# A minibinder against a bacterial nucleotidyl transferase domain

Our target was a nucleotidyl transferase domain-containing protein from Bacteria.

Target sequence: MINILIPIAGKSRIFEDQFFPKPLFEINDRTMIEYPLTALNRIQETKRFVFVAREDECVKFHLDKTLKLLTGRDTVIIRQQTETKGAACSCLLAIDHINNDSPLIISNADQYLDIDYNVLLKYFLDQDVDGGVVCFDSVHPQWSYAKLDADRTILQTAEKNPISRHAIAGLYYFKRGRDFIEAAEKTIEKQAHVNGIYYIAPVYNELVLKGCRLKAFLVENDRYYSFYSFARIREFEKLNIKI

Starting minibinder: SSEEEEEEEMKKKIIRLIIRVWRIVASNLEEAEEIMEEIKELASQVEDLTDEIDEAIREASEAVEEMKEALQ

Backbone model:
């Protein structure tokens, strides 16, 4: 069984003036959260969704009920009461559900990653990796980055610092959820944040130090769309992709 | 069969309408009420709604009624 963890309780400055919370903002007649769920729901292996969602958004907009209807009755909703210092911290709120030997996927909620996750999972399983990421080509400073060797082994990760041309899409694989928990706790202990914010990608540096096998799966840029701005959302809408 | 495909498409439509009710009930109660009537009409045409869809319809109806009471 694979645990799929989606932190959606972060604040977004560009959405502060919007009536609807970001996960429920509509893009071409679908809520934003439906876009990453489309591919994740097609994973054939037995899976369980775990969301970290804001308590106030669950109460006012019934976000928790929508998430369960989209992903099934076994879905876990963790209601975050107060803001955390980033997605890595929010993911730690799921410790009771992911601190185990089951595989873990962490996915951003504000993206469309148009790949076959069964192919991705086979790629990681065939190489018996301890963790992995999905990368696309970019040098724009806004992304997370993975420095790779010739065999696509992850040598280092960085947030908002293009240490390579391999930008990380918002999908993070761990063979065992306990490895993520341990690495995230060490990242926080060492204060390895960017401007006070603990992101997920730097967590892989603790796995590198531990000697873990880490691989990147490379995708073409037209397979990944991030909804980090209204301009990017408008560009995505012009593609008229139906989910 | 073609009837099974039509029924599955109707269930998908019901699910999307439920999600829309939950999204908008706080801001557009009139539209949410109209959508609830459409959900009921579609549900009457499906012989075998799953327990999950039946429960979601009840919960969406409850959300609408709670908002009506709050607004008097």
């Amino acid at each position: 069984m694979i645990n799929i963890l989606i932190p959606i309780a972060g604040k977004s400055r560009i959405f502060e003036d919007q009536f609807f919370p970001k996960p429920l903002f509509e893009i071409n007649d679908r809520t934003m959260i439906e876009y990453p769920l489309t591919a994740l729901n097609r994973i054939q292996e037995t899976k369980r969704f775990v969301f970290v969602a804001r308590e106030d958004e669950c109460v006012k907009f019934h976000l928790d009920k929508t998430l369960k209807l989209l992903t099934g009755r076994d879905t876990v909703i963790i209601r975050q009461q107060t803001e955390t210092k980033g997605a890595a911290c929010s993911c730690l709120l799921a410790i009771d559900h992911i601190n185990n030997d089951s595989p873990l996927i962490i996915s951003n909620a504000d993206q469309y990653l148009d790949i076959d996750y069964n192919v991705l999972l086979k790629y990681f399983l065939d190489q018996d990796v301890d963790g992995g990421v999905v990368c696309f080509d970019s040098v724009h400073p806004q992304w997370s980055y993975a420095k790779l060797d010739a065999d696509r082994t992850i040598l280092q990760t960085a947030e908002k610092n293009p240490i390579s041309r391999h930008a990380i899409a918002g999908l993070y694989y761990f063979k065992r959820g306990r490895d993520f928990i341990e690495a995230a706790e060490k990242t926080i202990e060492k204060q390895a944040h960017v401007n006070g914010i603990y992101y997920i990608a730097p967590v892989y540096n603790e796995l590198v130090l531990k000697g873990c096998r880490l691989k990147a799966f490379l995708v073409e840029n037209d397979r990944y769309y991030s909804f980090y701005s209204f301009a990017r959302i408008r560009e995505f809408e012009k593609l008229n992709i139906k989910i | 069969s073609s009837e099974e495909e039509e029924e599955e498409e109707m269930k998908k439509k019901i699910i999307r309408l439920i999600i829309r009710v939950w999204r908008i009930v706080a801001s557009n109660l009139e539209e949410a009420e109209e959508i609830m009537e459409e959900i009921k009409e579609l549900a009457s045409q499906v012989e075998d709604l799953t327990d999950e869809i039946d429960e979601a319809i009840r919960e969406a109806s409850e959300a609408v009624e709670e908002m009506k009471e709050a607004l008097q």

Every structure and outcome here came from computation, and none was measured in an experiment.

## Helices 1 and 3 against the target surface

We began with I15F, in the binder's first helix, where Ile15 rested against the target's Leu69. The swap was predicted to be severely damaging. The model could no longer place the binder reliably, perhaps because a rigid ring did not fit the space isoleucine had filled. The starting design remained our incumbent, the best so far.

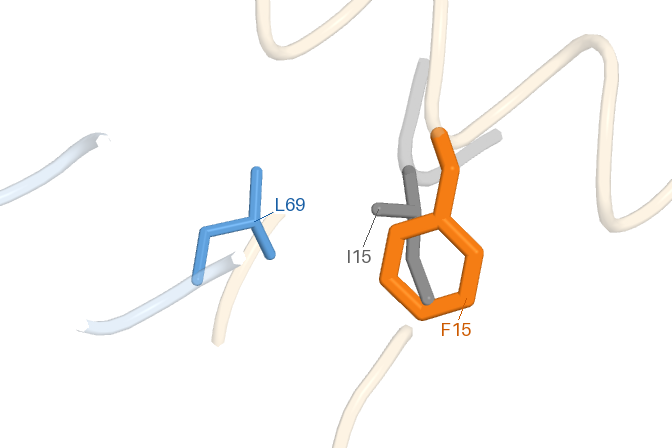
The I15F swap near Leu69, with the old side chain in gray, the new one in orange and target residues in blue. These views use one predicted model apiece and draw its polar contacts as dashes; the text goes by what most predictions agree on, which may be fewer bonds.

Further along that helix came R23L. Arg23 touched the target's Phe20, formed a salt bridge with Glu26 and hydrogen-bonded to the backbone of Leu24. This design was predicted to be harmful. Leucine found nonpolar company in the target's Phe20, Leu24 and Phe61, but the polar bonds were gone, and the binder's Ala63 lost touch with the target's His62. The new packing apparently repaid too little of that loss, and the incumbent stood.

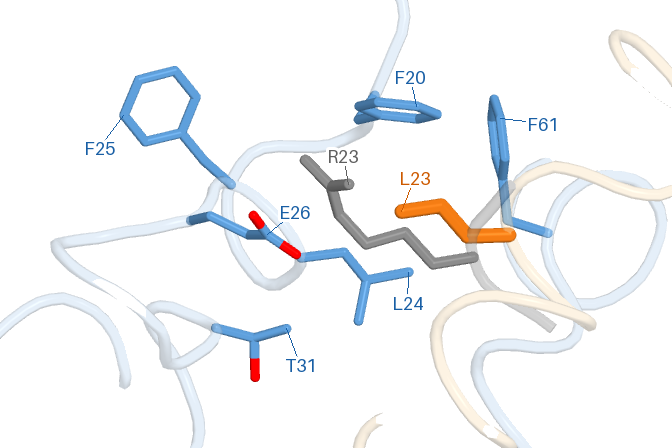
R23L among the target's Phe20, Leu24, Glu26 and Phe61.

Next was I19S, where the binder's isoleucine lay against the target's Thr66 and Leu70. It was predicted to be very harmful, leaving no dependable binding arrangement. Serine is small and polar, so it probably left a hydrophobic patch uncovered. We kept Ile19.

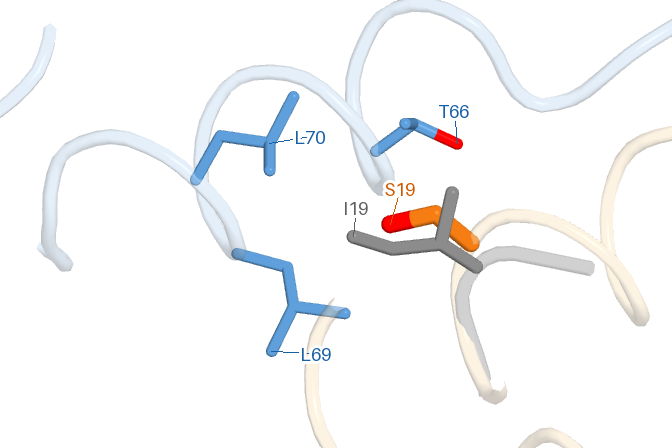
I19S beside the target's Thr66, Leu69 and Leu70.

Now look across to helix 3 and E52W. Glu52 leaned on the target's Arg73 and made a salt bridge with it. Tryptophan here was predicted to be highly damaging, and was dropped. It touched Leu69 and Arg73, and the binder's Glu59 gained a salt bridge to the target's Lys65. But the binder's Trp22 lost Thr66 and Leu69, and its Ala56 lost Leu69 too. The large ring may have pried its neighbors off the target.

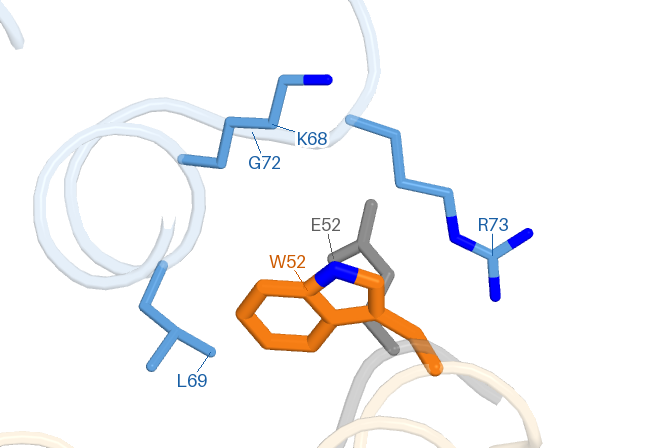
E52W near the target's Leu69 and Arg73.

Back on helix 1, R23Y replaced the arginine that engaged the target's Phe20, Leu24 and Glu26. The design was predicted to be strongly harmful, and its placement became uncertain. Tyrosine lacks arginine's charge and flexibility, and either might have mattered. The incumbent stayed.

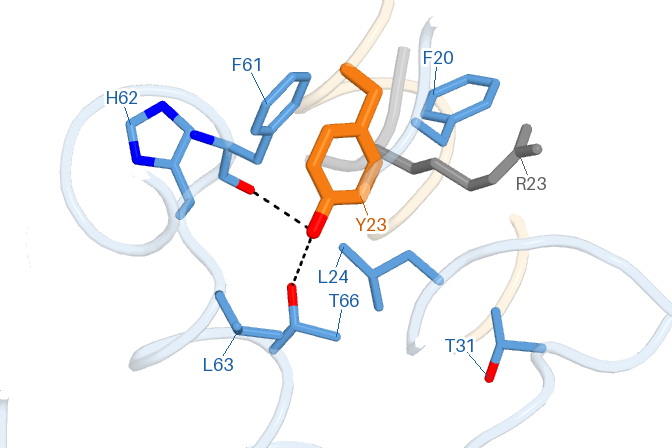
R23Y with the target's Phe20, Leu24, Thr31 and Phe61.

With I19D, an acid took the place of the isoleucine covering the target's Thr66 and Leu70. This swap was predicted to be very damaging and was discarded. No trustworthy docking emerged. Burying a charge is costly, and together with serine, aspartate suggested that this spot needed nonpolar bulk.

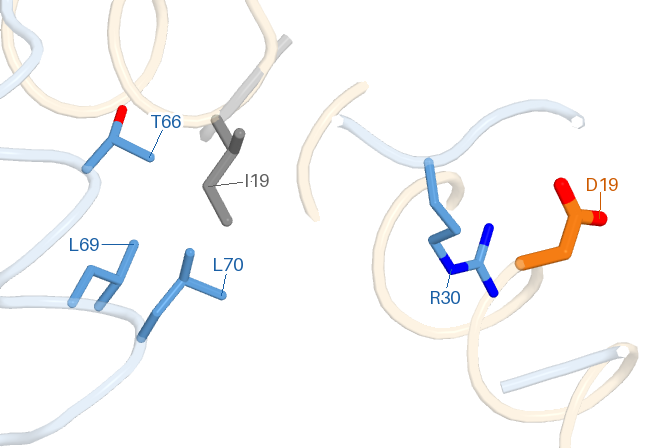
I19D laid onto the earlier design's pose, near the target's Arg30, Thr66, Leu69 and Leu70.

What about R23K? It kept the positive charge of the arginine that bonded to the target's Glu26 and Leu24 backbone. Lysine was predicted to be severely harmful, with no convincing binding geometry, so Arg23 remained. Charge alone seemed insufficient. Arginine's longer reach and flat guanidinium group probably let it serve both partners at once.

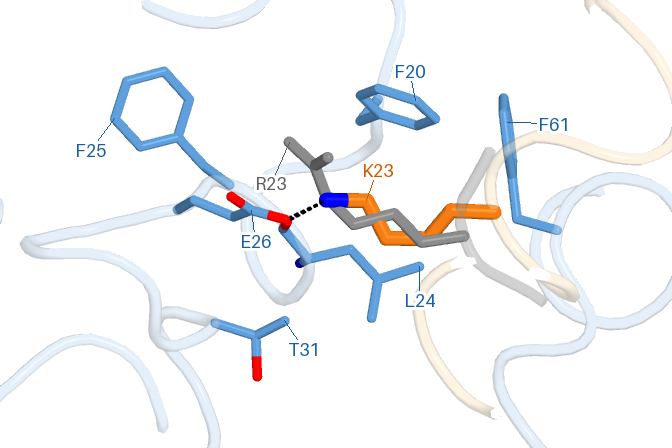
R23K among the target's Phe20, Leu24, Glu26 and Phe61.

Next door was W22F. The binder's Trp22 spread across the target's His62, Lys65, Thr66 and Leu69. This swap was predicted to be highly advantageous, and the design became the incumbent. Phenylalanine held on to His62 and Lys65 while giving up Thr66 and Leu69. Those contacts alone did not explain the gain, although a smaller ring may have let the helix settle more comfortably.

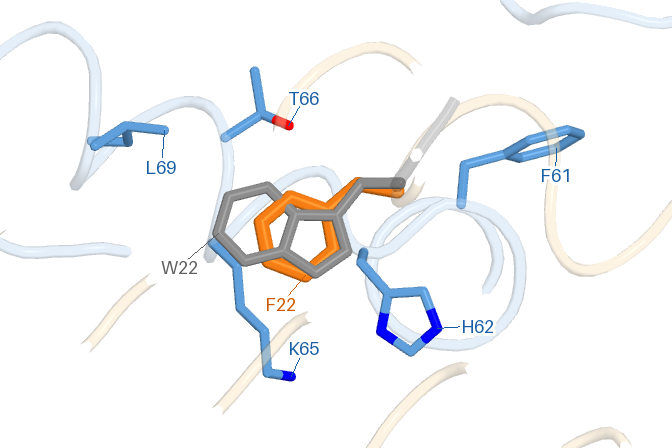
W22F beside the target's His62, Lys65, Thr66 and Leu69.

R23Y then came up again, now with Phe22 in place. In this background, Arg23 lay against the target's Phe20, Leu24 and Glu26 and retained its polar bonds. Tyrosine was once more predicted to be very harmful. This time it had a definite position, touching Phe20 and hydrogen-bonding to Glu26, but the salt bridge and the hold on Leu24 were lost. A neutral hydrogen bond was seemingly a poor substitute, and we kept the incumbent.

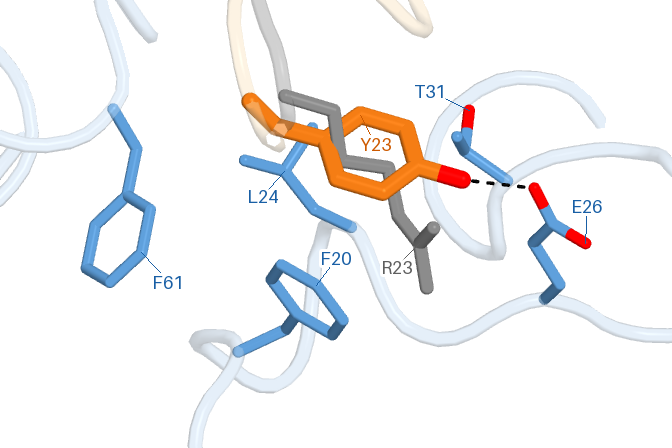
R23Y in the Phe22 background, with the target's Phe20, Leu24 and Glu26.

## The edge around the target's Arg73

On helix 3, E52N shortened and neutralized the glutamate that paired with the target's Arg73. The swap was predicted to be helpful, and this design, carrying Phe22 and Asn52, took over as incumbent. Asparagine still touched Arg73 and added a hydrogen bond to the backbone of the target's Leu69, while the binder's Asp51 also came into contact with Arg73. A more compact residue may have suited this edge better than the salt bridge had.

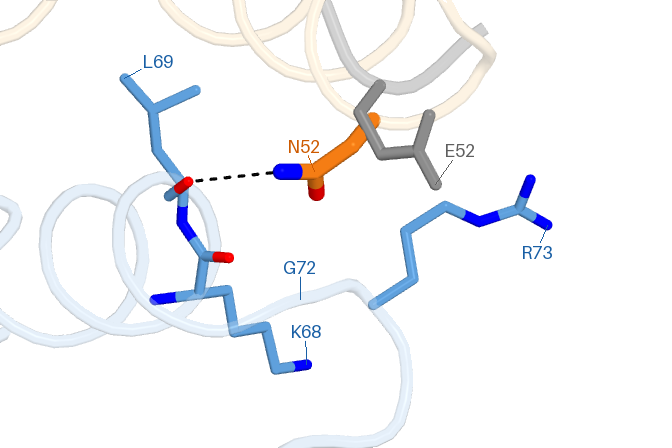
E52N near the target's Leu69 and Arg73.

N52V then put a nonpolar side chain in place of that asparagine, with its Leu69 backbone bond and Arg73 contact. Valine was predicted to be tolerated, making essentially no difference, so Asn52 stayed. It nestled against Leu69 and Arg73 without the hydrogen bond. Considering tryptophan and glutamate as well, modest size seemed to matter more here than polarity.

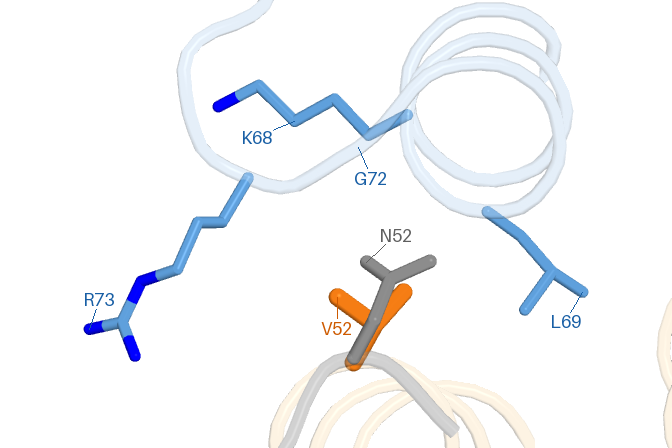
N52V near the target's Leu69 and Arg73.

## Facing the target's Glu26, His62 and Phe19

R20D reversed a charge on helix 1. The binder's Arg20 had started out salt-bridged to the target's Glu26, but in the incumbent it only grazed that residue. Aspartate was predicted to be strongly damaging and was not retained. The binder's Arg23 picked up contact with the target's Leu24, but Asp20 now sat close to Glu26. Repulsion between the acids was the likely cause, a reminder that charge can matter even where there is little contact.

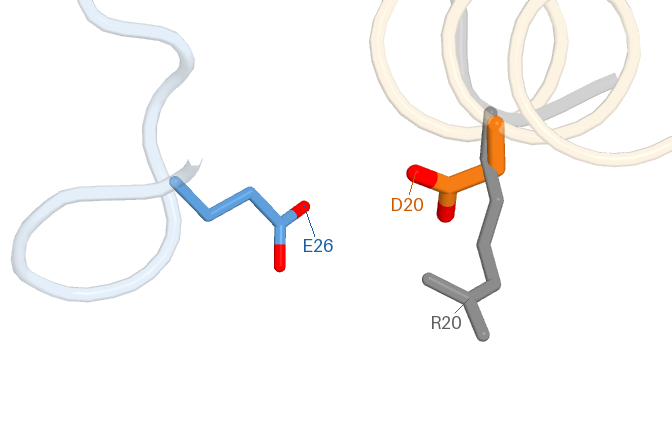
R20D beside the target's Glu26.

F22L exchanged the ring lying on the target's His62 and Lys65 for a branched aliphatic side chain. It was predicted to be very harmful, and Phe22 stayed. Leucine touched the same residues, so the partners offered no explanation. Possibly a flat ring fitted them better, provided it was not as large as tryptophan's.

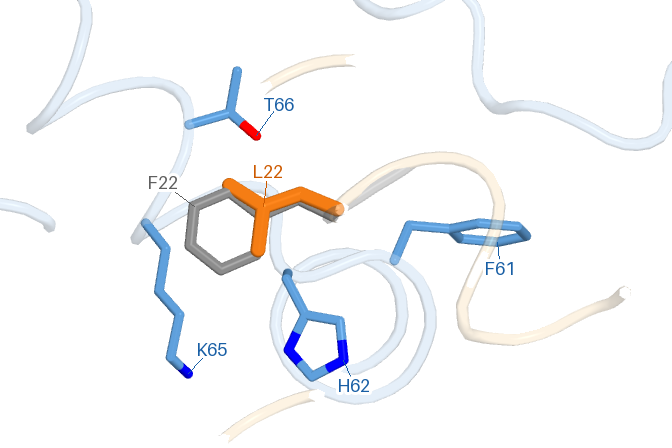
F22L beside the target's Phe61, His62, Lys65 and Thr66.

On helix 3, A63G removed the methyl group that the binder presented to the target's His62. Small as it was, this swap was predicted to be highly damaging. Glycine kept no consistent contact with the target, although the binder's Arg23 again gained packing against Leu24. The lost contact, glycine's tendency to loosen helices, or both could have been responsible. We held on to Ala63.

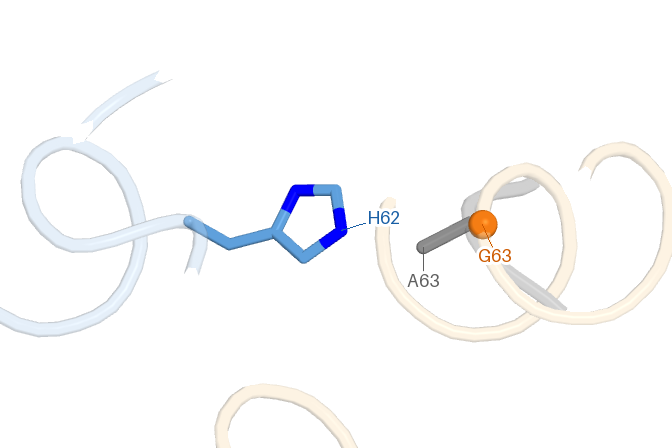
A63G next to the target's His62.

In the loop after helix 1, S27W enlarged a serine that rested on the target's Phe19. Tryptophan was predicted to be severely harmful, and the model failed to settle on a reliable complex. There may have been no room for the ring, or the loop may have needed serine to keep its shape. The incumbent was unchanged.

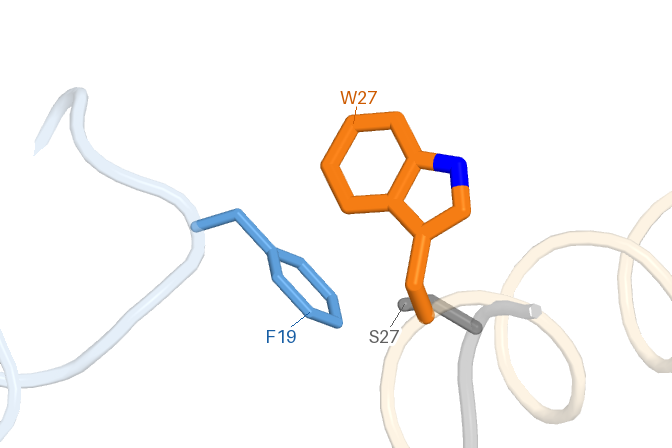
S27W next to the target's Phe19.

## The interface as a whole

The best design carried W22F and E52N. Together they were predicted to be highly advantageous over the start, and the interface was modelled with confidence.

Final sequence: SSEEEEEEEMKKKIIRLIIRVFRIVASNLEEAEEIMEEIKELASQVEDLTDNIDEAIREASEAVEEMKEALQ

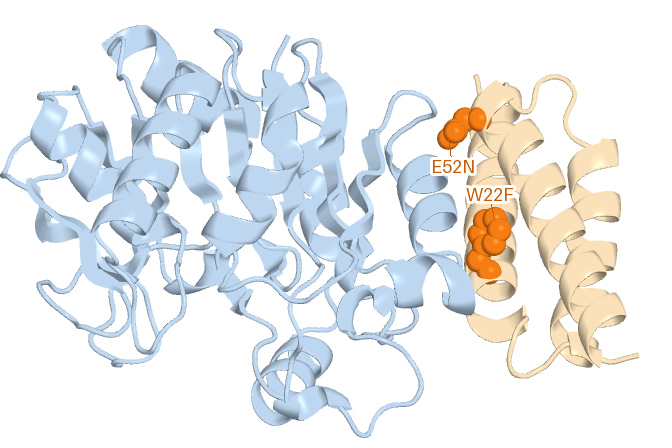
The final complex, with the target in pale blue, the binder in pale orange and the side chains that differ from the start as orange spheres.

So what did this target want? The predictions favored nonpolar cover for its helical stretch from His62 to Leu70. The binder's Ile15, Ile18 and Ala56 met Leu69, while Ile19 covered Thr66 and Leu70. Against His62, they favored a medium-sized aromatic ring at binder position 22, which also reached Lys65, and alanine over glycine at 63.

At the target's loop, they favored arginine at binder position 23, bonding to both Glu26 and the Leu24 backbone, with Arg20 nearby and serine at 27 against Phe19. At position 52, a compact residue did best, whether asparagine or valine. In the final model the binder's Asp51 and Glu55 supplied salt bridges to the target's Arg73, though neither was itself varied.

The predictions argued against phenylalanine at binder position 15, tryptophan at 22, 27 or 52, leucine at 22, and small polar or acidic residues at 19. They also disfavored an acid at 20, near the target's Glu26, and every replacement tried for Arg23, even lysine.